Client: The target is V-type proton ATPase subunit E, from Bacteria candidate phyla.

Target sequence: MAQLDNLSKKIVDDALNEKEKILNEAKEEREKILNDAKEKAKKILESYKVKSEQVYKETFSNTFYTGESLLKQEILKRKKEHIEDILSKLKEEIKNLDEKRFKEFVKRSFQKEKIVDGEFIIGKEENRIDEKFITKELSKKLKKSSLEPDFEKGLKIVSNKTVFIISPEDEFDFLYDELYLKTNRKLFEEENI

Starting minibinder: MLSLSERVYSKLFLIILSSYPIRYHYDDDNGYVVVVSMYYVFDDDGDEPTEVVKVVVRPRPRR

Folding the sequences together gives this model.
């Protein structure tokens, strides 16, 4: 009877130990599954945090550079349009220079060049001066050329294989790039400081 | 009072009206036309203009 009681108790104790082992193994597996899920969730959140920071930096930088570039282009366009408007109005006023001011320009231009003699050609549609003005106010030694004018307005003088063009409009066209650069400098570069 | 644009306009107008005639010098030996103009630049502060010479060398037009 005592040995049967010892065997019966051993069977129950072994069953209890196996039960505890199974439950402990199941608990450990559950903890591992939860911990793995927690680590995966941490890695996913960290990955999204890093991606979110990267996207924010890239979007901000791209938006900023794109906006700055577009603004710079619009500013340059507006500056160009303003300069061209000024120069267009200037050319129109020079083209329509009245008789008095045109005669003054011709006289001053002639005096500056120290032209002694030569042949003159008046433009096809140049009505602000005539042969009498040229011979009387400029020089008696100037002769009307037999060549027909191939230009609309202004005065051409041929002397010693040099052709002098006395035309405010032609002067404007010849100096256009210099006038443009000076206008840009005066309007936009000197004012910004 | 004149605006900045009006002051610039007036100075450009003066540059054109104070310029020298355009000179065309034909160089038959080299097939070039030398185009020369001289003009004055007026500073905002000064009444002392600076003379500037522009020279352009162009191929002679073919006939």
């Amino acid at each position: 009877m005592a040995q049967l009681d010892n065997l019966s108790k051993k069977i129950v104790d072994d069953a209890l130990n196996e039960k505890e082992k199974i439950l402990n193994e199941a608990k450990e597996e559950r903890e591992k599954i939860l911990n793995d899920a927690k680590e995966k969730a941490k890695k996913i959140l960290e990955s999204y945090k890093v991606k979110s920071e990267q996207v924010y930096k890239e979007t901000f930088s791209n938006t900023f550079y794109t906006g700055e570039s577009l603004l710079k282009q619009e500013i340059l366009k507006r500056k160009k349009e303003h300069i061209e408007d000024i120069l267009s109005k200037l050319k129109e006023e020079i083209k329509n220079l009245d008789e008095k001011r045109f005669k003054e320009f011709v006289k001053r231009s002639f005096q500056k060049e120290k032209i002694v003699d030569g042949e003159f050609i008046i433009g096809k549609e140049e009505n602000r001066i005539d042969e009498k003005f040229i011979t009387k106010e400029l020089s008696k030694k100037l002769k009307k050329s037999s060549l027909e004018p191939d230009f609309e307005k202004g005065l051409k003088i041929v002397s010693n294989k040099t052709v002098f063009i006395i035309s405010p409009e032609d002067e404007f066209d010849f100096l256009y790039d210099e006038l443009y650069l000076k206008t840009n400098r005066k309007l936009f570069e000197e004012e910004n400081i | 009072m004149l605006s900045l644009s009006e002051r610039v306009y007036s100075k450009l107008f003066l540059i054109i009206l104070s310029s020298y005639p355009i000179r065309y010098h034909y160089d038959d030996d080299n097939g070039y036309v030398v185009v020369v103009s001289m003009y004055y630049v007026f500073d905002d502060d000064g009444d002392e203009p600076t003379e500037v010479v522009k020279v352009v060398v162009r191929p002679r037009p073919r006939r």

Consultant: All structures and binding effects here are computed estimates, untested by experiment.

Client: The first candidate makes the binder substitutions Y9→D, I16→L and Y24→S. Y9 touches target K89, L90 and E93, I16 sits among target I94, P168 and F172, and Y24 pairs with the target strand at V163. Do they sacrifice binding strength?

Consultant: Yes, predicted strength falls sharply, and no reliable pose emerges. Aspartate beside the target's greasy L90 and acidic E93 is one suspect. The start remains the working design.

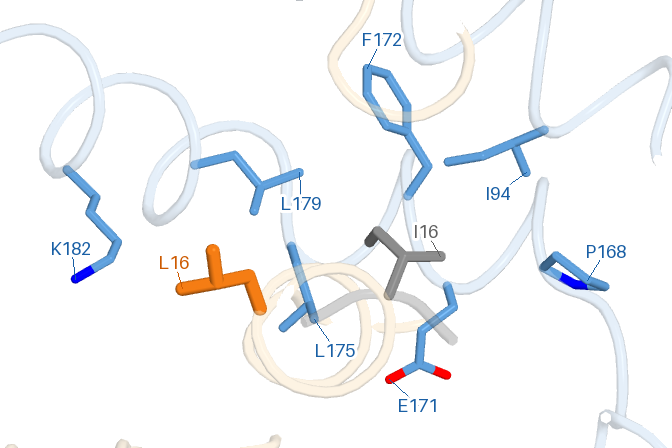
I16→L overlaid on the earlier pose near target I94, P168 and F172, with the old side chain gray, the new orange and target residues blue. Here and below, any dashes link polar atoms that lie close in one sampled model; a bond that most other predictions lack is treated as absent in the text.

Client: Next come V8→I, Y9→F and V41→E. In the binder's helix, V8 touches target T183 and Y9 hydrogen-bonds to target K89 and E93; strand residue V41 grazes target K182. Gain, loss or no change?

Consultant: A predicted gain, so all three carry forward. The larger I8 also reaches target K186 and L187, F9 keeps the ring packing without the hydrogen bonds, and E41 forms a salt bridge with K182. Fuller packing and charge pairing may both help.

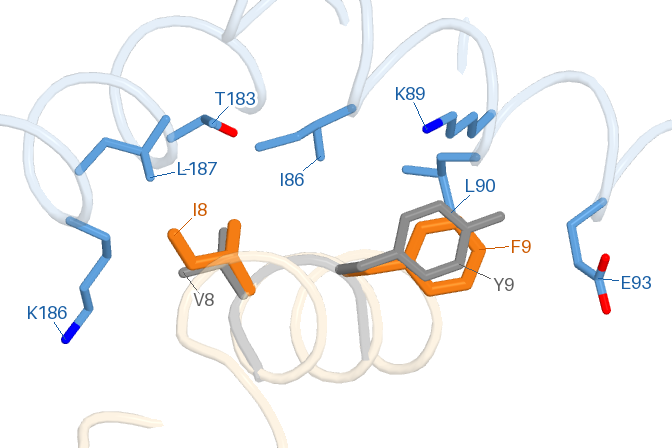
Y9→F and V8→I with target K89, L90, E93, T183 and L187.

Client: Take L17→M, R23→W and D44→P. L17 brushes target F105 and R108, while R23 and D44 form salt bridges with target E113 and K186, respectively. Is binding improved over the working design?

Consultant: No, predicted binding declines steeply, leaving the pose uncertain. Removing both charge pairs could be responsible, as could proline's constraint on the loop.

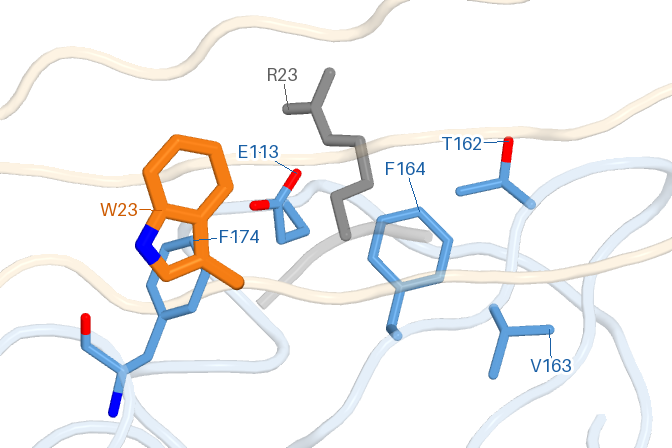
R23→W overlaid on the earlier pose near target E113 and F164.

Client: What about F13→Y, S18→T and V35→I? F13 lies against target L90, E93, I94 and R101, S18's backbone bonds to target K112, and V35 touches target F174. Do they cost us anything?

Consultant: No, the model gains binding, and we keep them. Y13 holds L90 and E93 and trades I94 and R101 for target L97, while T18 and I35 retain the old contacts. A slightly fuller fit is plausible, but no single substitution can take the credit.

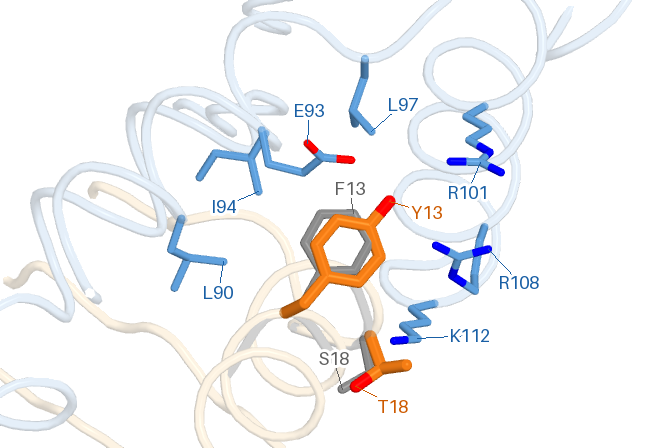
F13→Y and S18→T with target L90, E93, L97 and K112.

Client: Now Y20→S and H25→D. Loop residue Y20 rests on target K112, and strand residue H25 hydrogen-bonds to target T162. Is the binder stickier?

Consultant: Yes, stickier by prediction, and this becomes the working design. Both contacts persist. Binder S19 adds a backbone bond to target S109, and binder L4 and L12 reach target N192 and L179, respectively. Perhaps a smaller loop residue lets the binder settle closer.

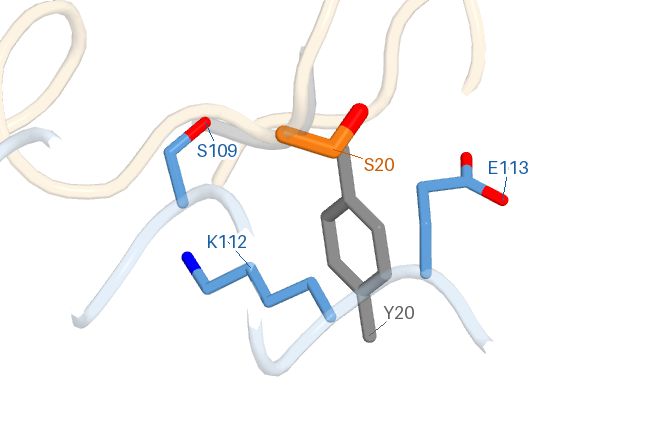
Y20→S with target S109, K112 and E113.

Client: Consider S20→Y, S37→V and E41→R. S20 touches target K112, S37 hydrogen-bonds to target E171, and E41 pairs with target K182. Is strength sacrificed?

Consultant: Yes, heavily, in the prediction, with no trustworthy pose. Earlier designs accommodate Y20, so suspicion falls more on valine, which cannot make serine's hydrogen bond, and on arginine, which may repel K182.

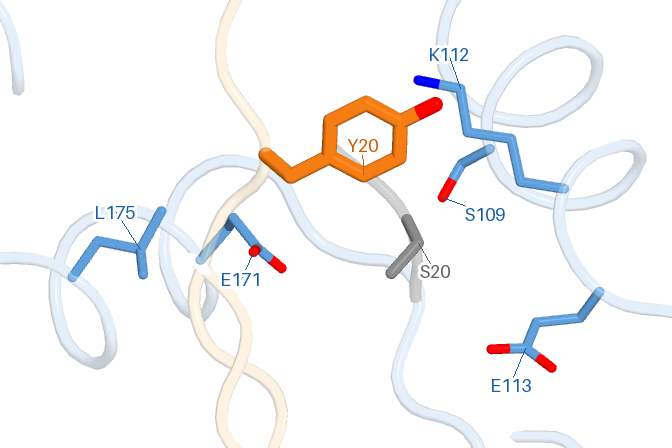
S20→Y overlaid on the earlier pose near target S109, K112 and E113.

Client: Then R7→Y, F9→R and Y24→E. R7 skims target I193, F9 covers target K89, L90 and E93, and Y24 lies on target V163 and I165. Gain, loss or no change?

Consultant: A large computed loss, and the placement becomes unreliable. Charged groups replace rings that cover hydrophobic target surface, a likely penalty.

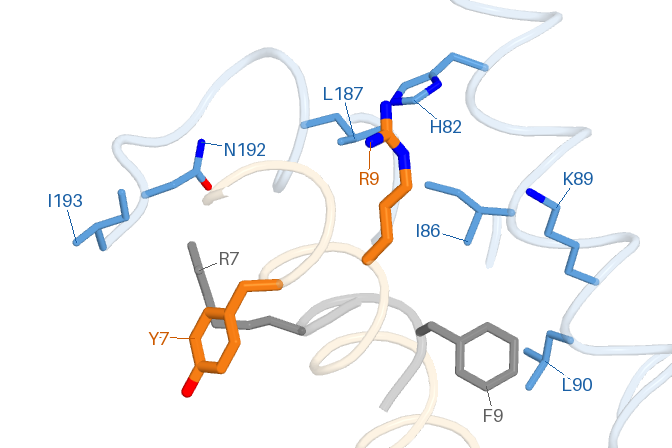
F9→R and R7→Y overlaid on the earlier pose near target K89, L90 and I193.

Client: How do L4→K, M38→N and R62→P compare with the working design? L4 touches target L187 and N192, M38 grazes target K112 and E171, and R62 has no stable partner.

Consultant: Predicted binding is on a par, so the working design stands. K4 still leans on L187, hydrogen-bonds to the target backbone at K186 and L187, and pairs with target E191. N38 grazes E171 and P62 stays free. The new bonds bring no evident net benefit.

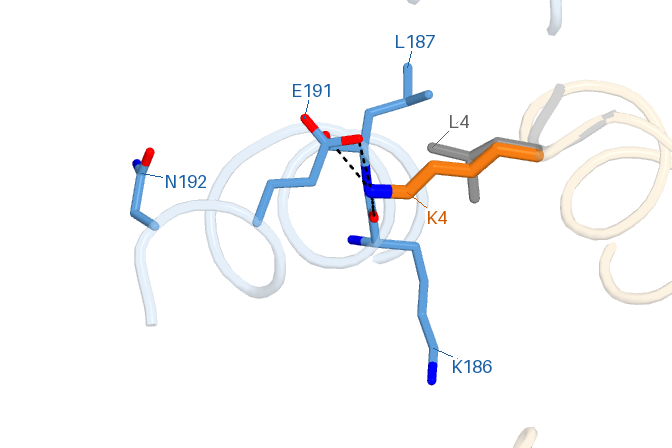
L4→K with target K186, L187, E191 and N192.

Client: Do R7→Q, P21→D and E41→D cost us binding? R7 brushes target I193, P21 nestles among target S109, E113, F164 and I166, and E41 pairs with target K182.

Consultant: Yes, much of the predicted binding is lost, along with any dependable pose. Aspartate probably suits the partly hydrophobic niche at position 21 poorly, especially beside E113, though its effect is not isolated.

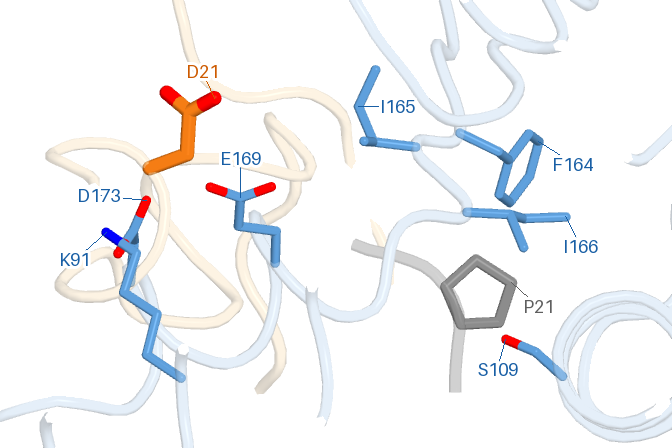
P21→D overlaid on the earlier pose near target S109, F164 and I166.

Client: Try L17→V, R23→Y and Y24→F. L17's backbone bonds to target R108, R23 pairs with target E113, and Y24 lies along target V163 and I165. Stickier?

Consultant: No, far less sticky in the model, which finds no convincing pose. Tyrosine gives up the salt bridge and valine is a poorer helix former than leucine, but the cause stays unresolved.

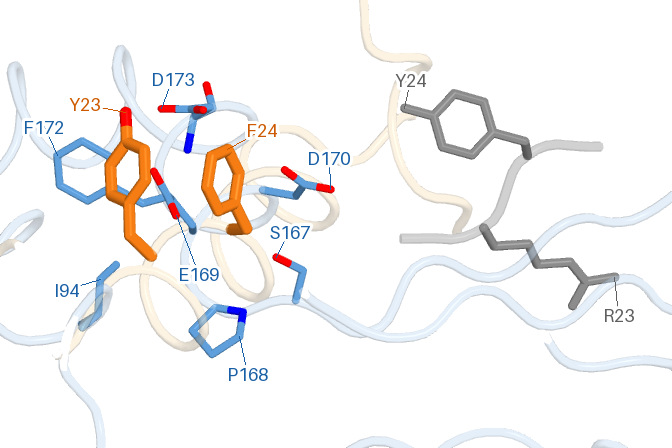
Y24→F and R23→Y overlaid on the earlier pose near target P168, D170 and F172.

Client: Next are I8→K and Y39→K. I8 fits against target T183, K186 and L187, and Y39 against target L175. Do they sacrifice strength?

Consultant: Yes, a great deal of predicted strength. K8 touches only K186, while K39 stays on L175. Binder L4, L12 and I16 also lose contacts, suggesting that the helix sits less snugly without isoleucine.

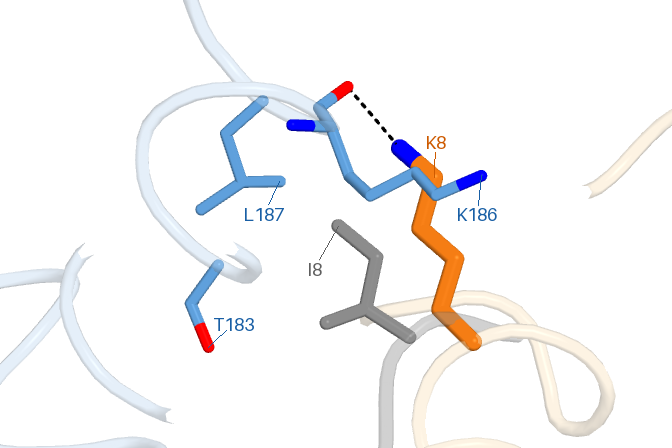
I8→K with target T183, K186 and L187.

Client: Neither S10 in the binder's helix nor E48 in a loop touches the target consistently. Gain, loss or no change from S10→R and E48→D?

Consultant: Essentially no predicted change, and we leave them out. Neither new residue finds a lasting partner, which probably explains it. Added contacts from binder I15 to target L179 and binder M38 to target K112 make no apparent difference.

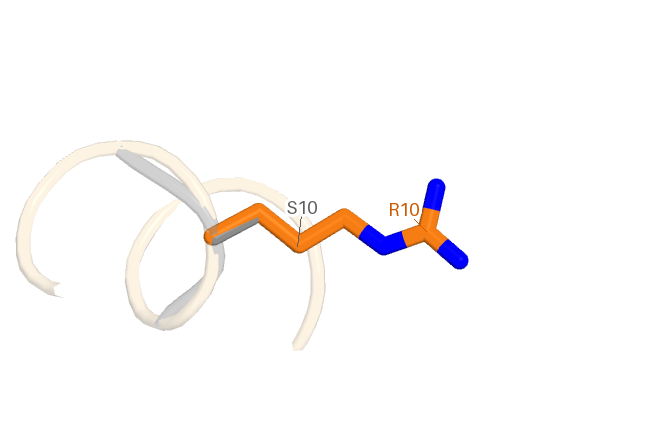
S10→R, with no target residue close enough to draw.

Client: What of P21→R, D28→E and E41→K? P21 sits against target F164 and I166, while D28 and E41 pair with target K161 and K182, respectively. Does binding improve?

Consultant: No, it is expected to decline severely, and the pose is in doubt. Arginine may crowd proline's niche, and K41 turns an attraction to K182 into likely repulsion.

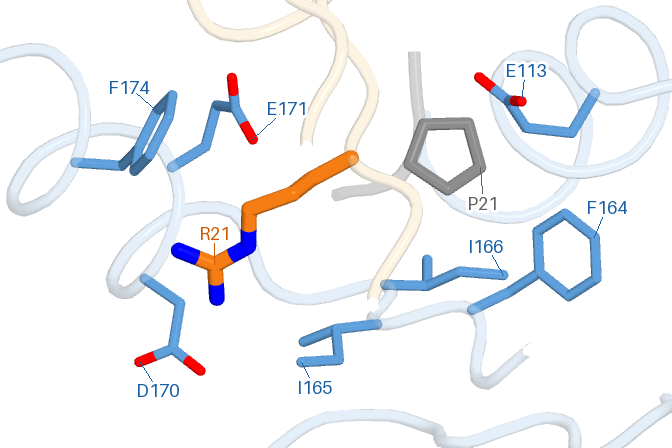
P21→R with target E113, F164 and I166.

Client: Suppose we make R23→H, D28→P and E41→Q. The old residues form salt bridges with target E113, K161 and K182, in that order. Any cost?

Consultant: Yes, modelled binding drops. H23 still rests on target T162 and F164, P28 loses steady contact, and Q41 only skims target K182 and R185. The vanished salt bridges are a likely reason, and contacts from binder S19, S20 and P21 also thin out.

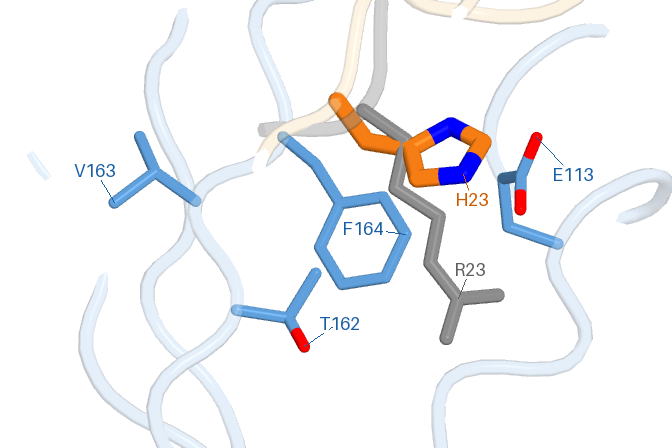
R23→H with target E113, T162 and F164.

Client: And L4→I, R23→Y and F42→L? L4 touches target L187 and N192, R23 pairs with target E113, and F42 grazes target K182. Do they make the binder stickier?

Consultant: No, it is predicted to be less sticky. I4 keeps only L187, L42 loses touch, and Y23 lies on target T162 and F164 without the salt bridge. Every candidate replacing R23 fares worse, which suggests its charge matters, though it never changes alone.

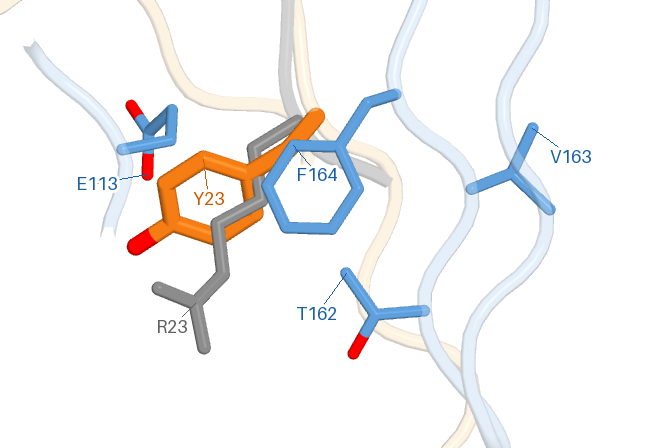
R23→Y with target E113, T162 and F164.

Client: Now L4→K, I15→T and R60→L. L4 contacts target L187 and N192, I15 leans on target K182, and R60 has no regular partner. Is strength sacrificed?

Consultant: No, predicted strength improves, and all three enter the working design. K4 bonds to the target backbone at K186 and L187, T15 brushes target L179, and L60 stays free. Binder D43 now pairs with target K182 and K186, while E41 loses its salt bridge. That rearrangement may help; K4 also appears in an earlier tie, so we cannot credit it alone.

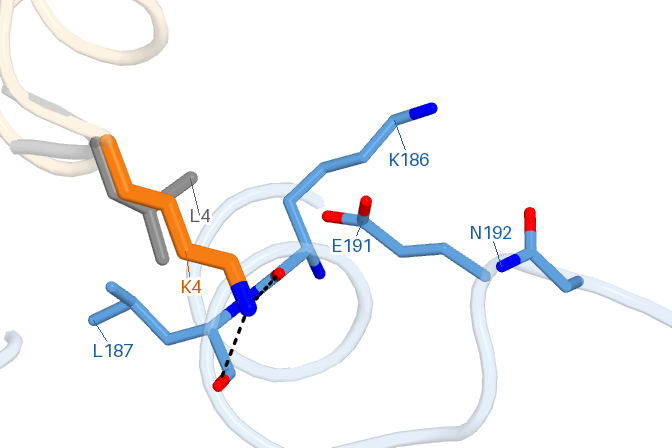
L4→K with target K186, L187, E191 and N192.

Client: Take I16→W, I22→F and F42→D. I16 sits among target I94, P168, E171 and F172, I22 pairs with the target strand at I165 and touches target F174, and F42 skims target K182. Gain, loss or no change?

Consultant: A large predicted loss, despite added contacts. W16 also reaches target L97 and F105, F22 keeps the strand pairing, and D42 pairs with K182. However, binder R23 loses its salt bridge, binder S19 and P21 lose contacts, and binder K11 approaches the like-charged target K186. The bulky rings may push neighbouring segments out of place.

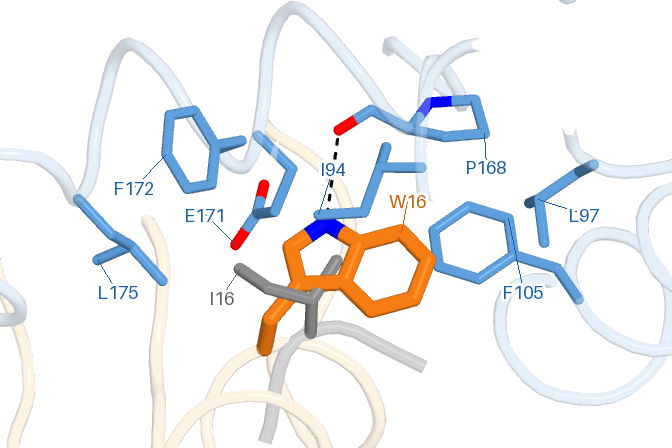
I16→W with target I94, L97, F105, P168 and F172.

Client: Which design is best overall?

Consultant: The working design that takes in L4→K, I15→T and R60→L. Its interface is confidently modelled, and its predicted binding is far better than the start's.

Final sequence: MLSKSERIFSKLYLTILTSSPIRYDYDDDNGYVVIVSMYYEFDDDGDEPTEVVKVVVRPLPRR

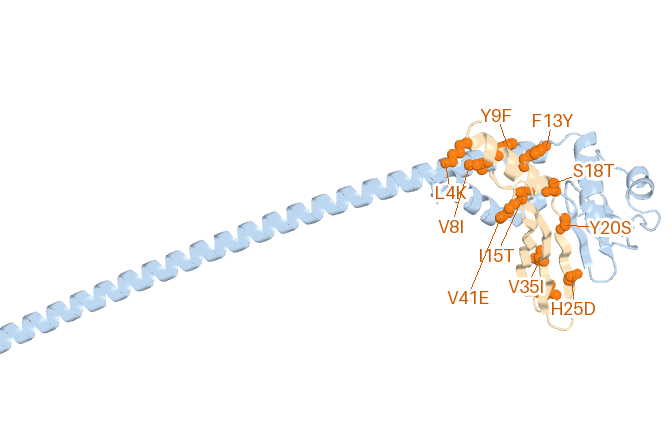
The final complex, with the target pale blue, the binder pale orange and side chains differing from the start as orange spheres.

Client: What does this target want from a binder?

Consultant: The predictions favor a helix with a hydrophobic face: binder I8 against target T183 and L187, aromatic rings at 9 and 13 with L12 around target L90, and a moderately sized I16 by target I94 and F172. Beside it, they favor a small residue at 20, proline at 21, and a strand from I22 to Y26 that pairs with the target backbone from K161 to I165. Binder I35, Y39, K54 and V56 cover the target's F174 and L175 patch.

Among polar contacts, the models favor binder R23 facing target E113, S37 bonding to target E171, K54 pairing with target E178, and an acidic residue at 41 or 43 facing target K182. They disfavor charges at binder positions 8, 9, 21 and 24, positive residues at 41, and bulky rings at 16 and 22 together. Because substitutions always come in groups, each single-position preference remains an inference.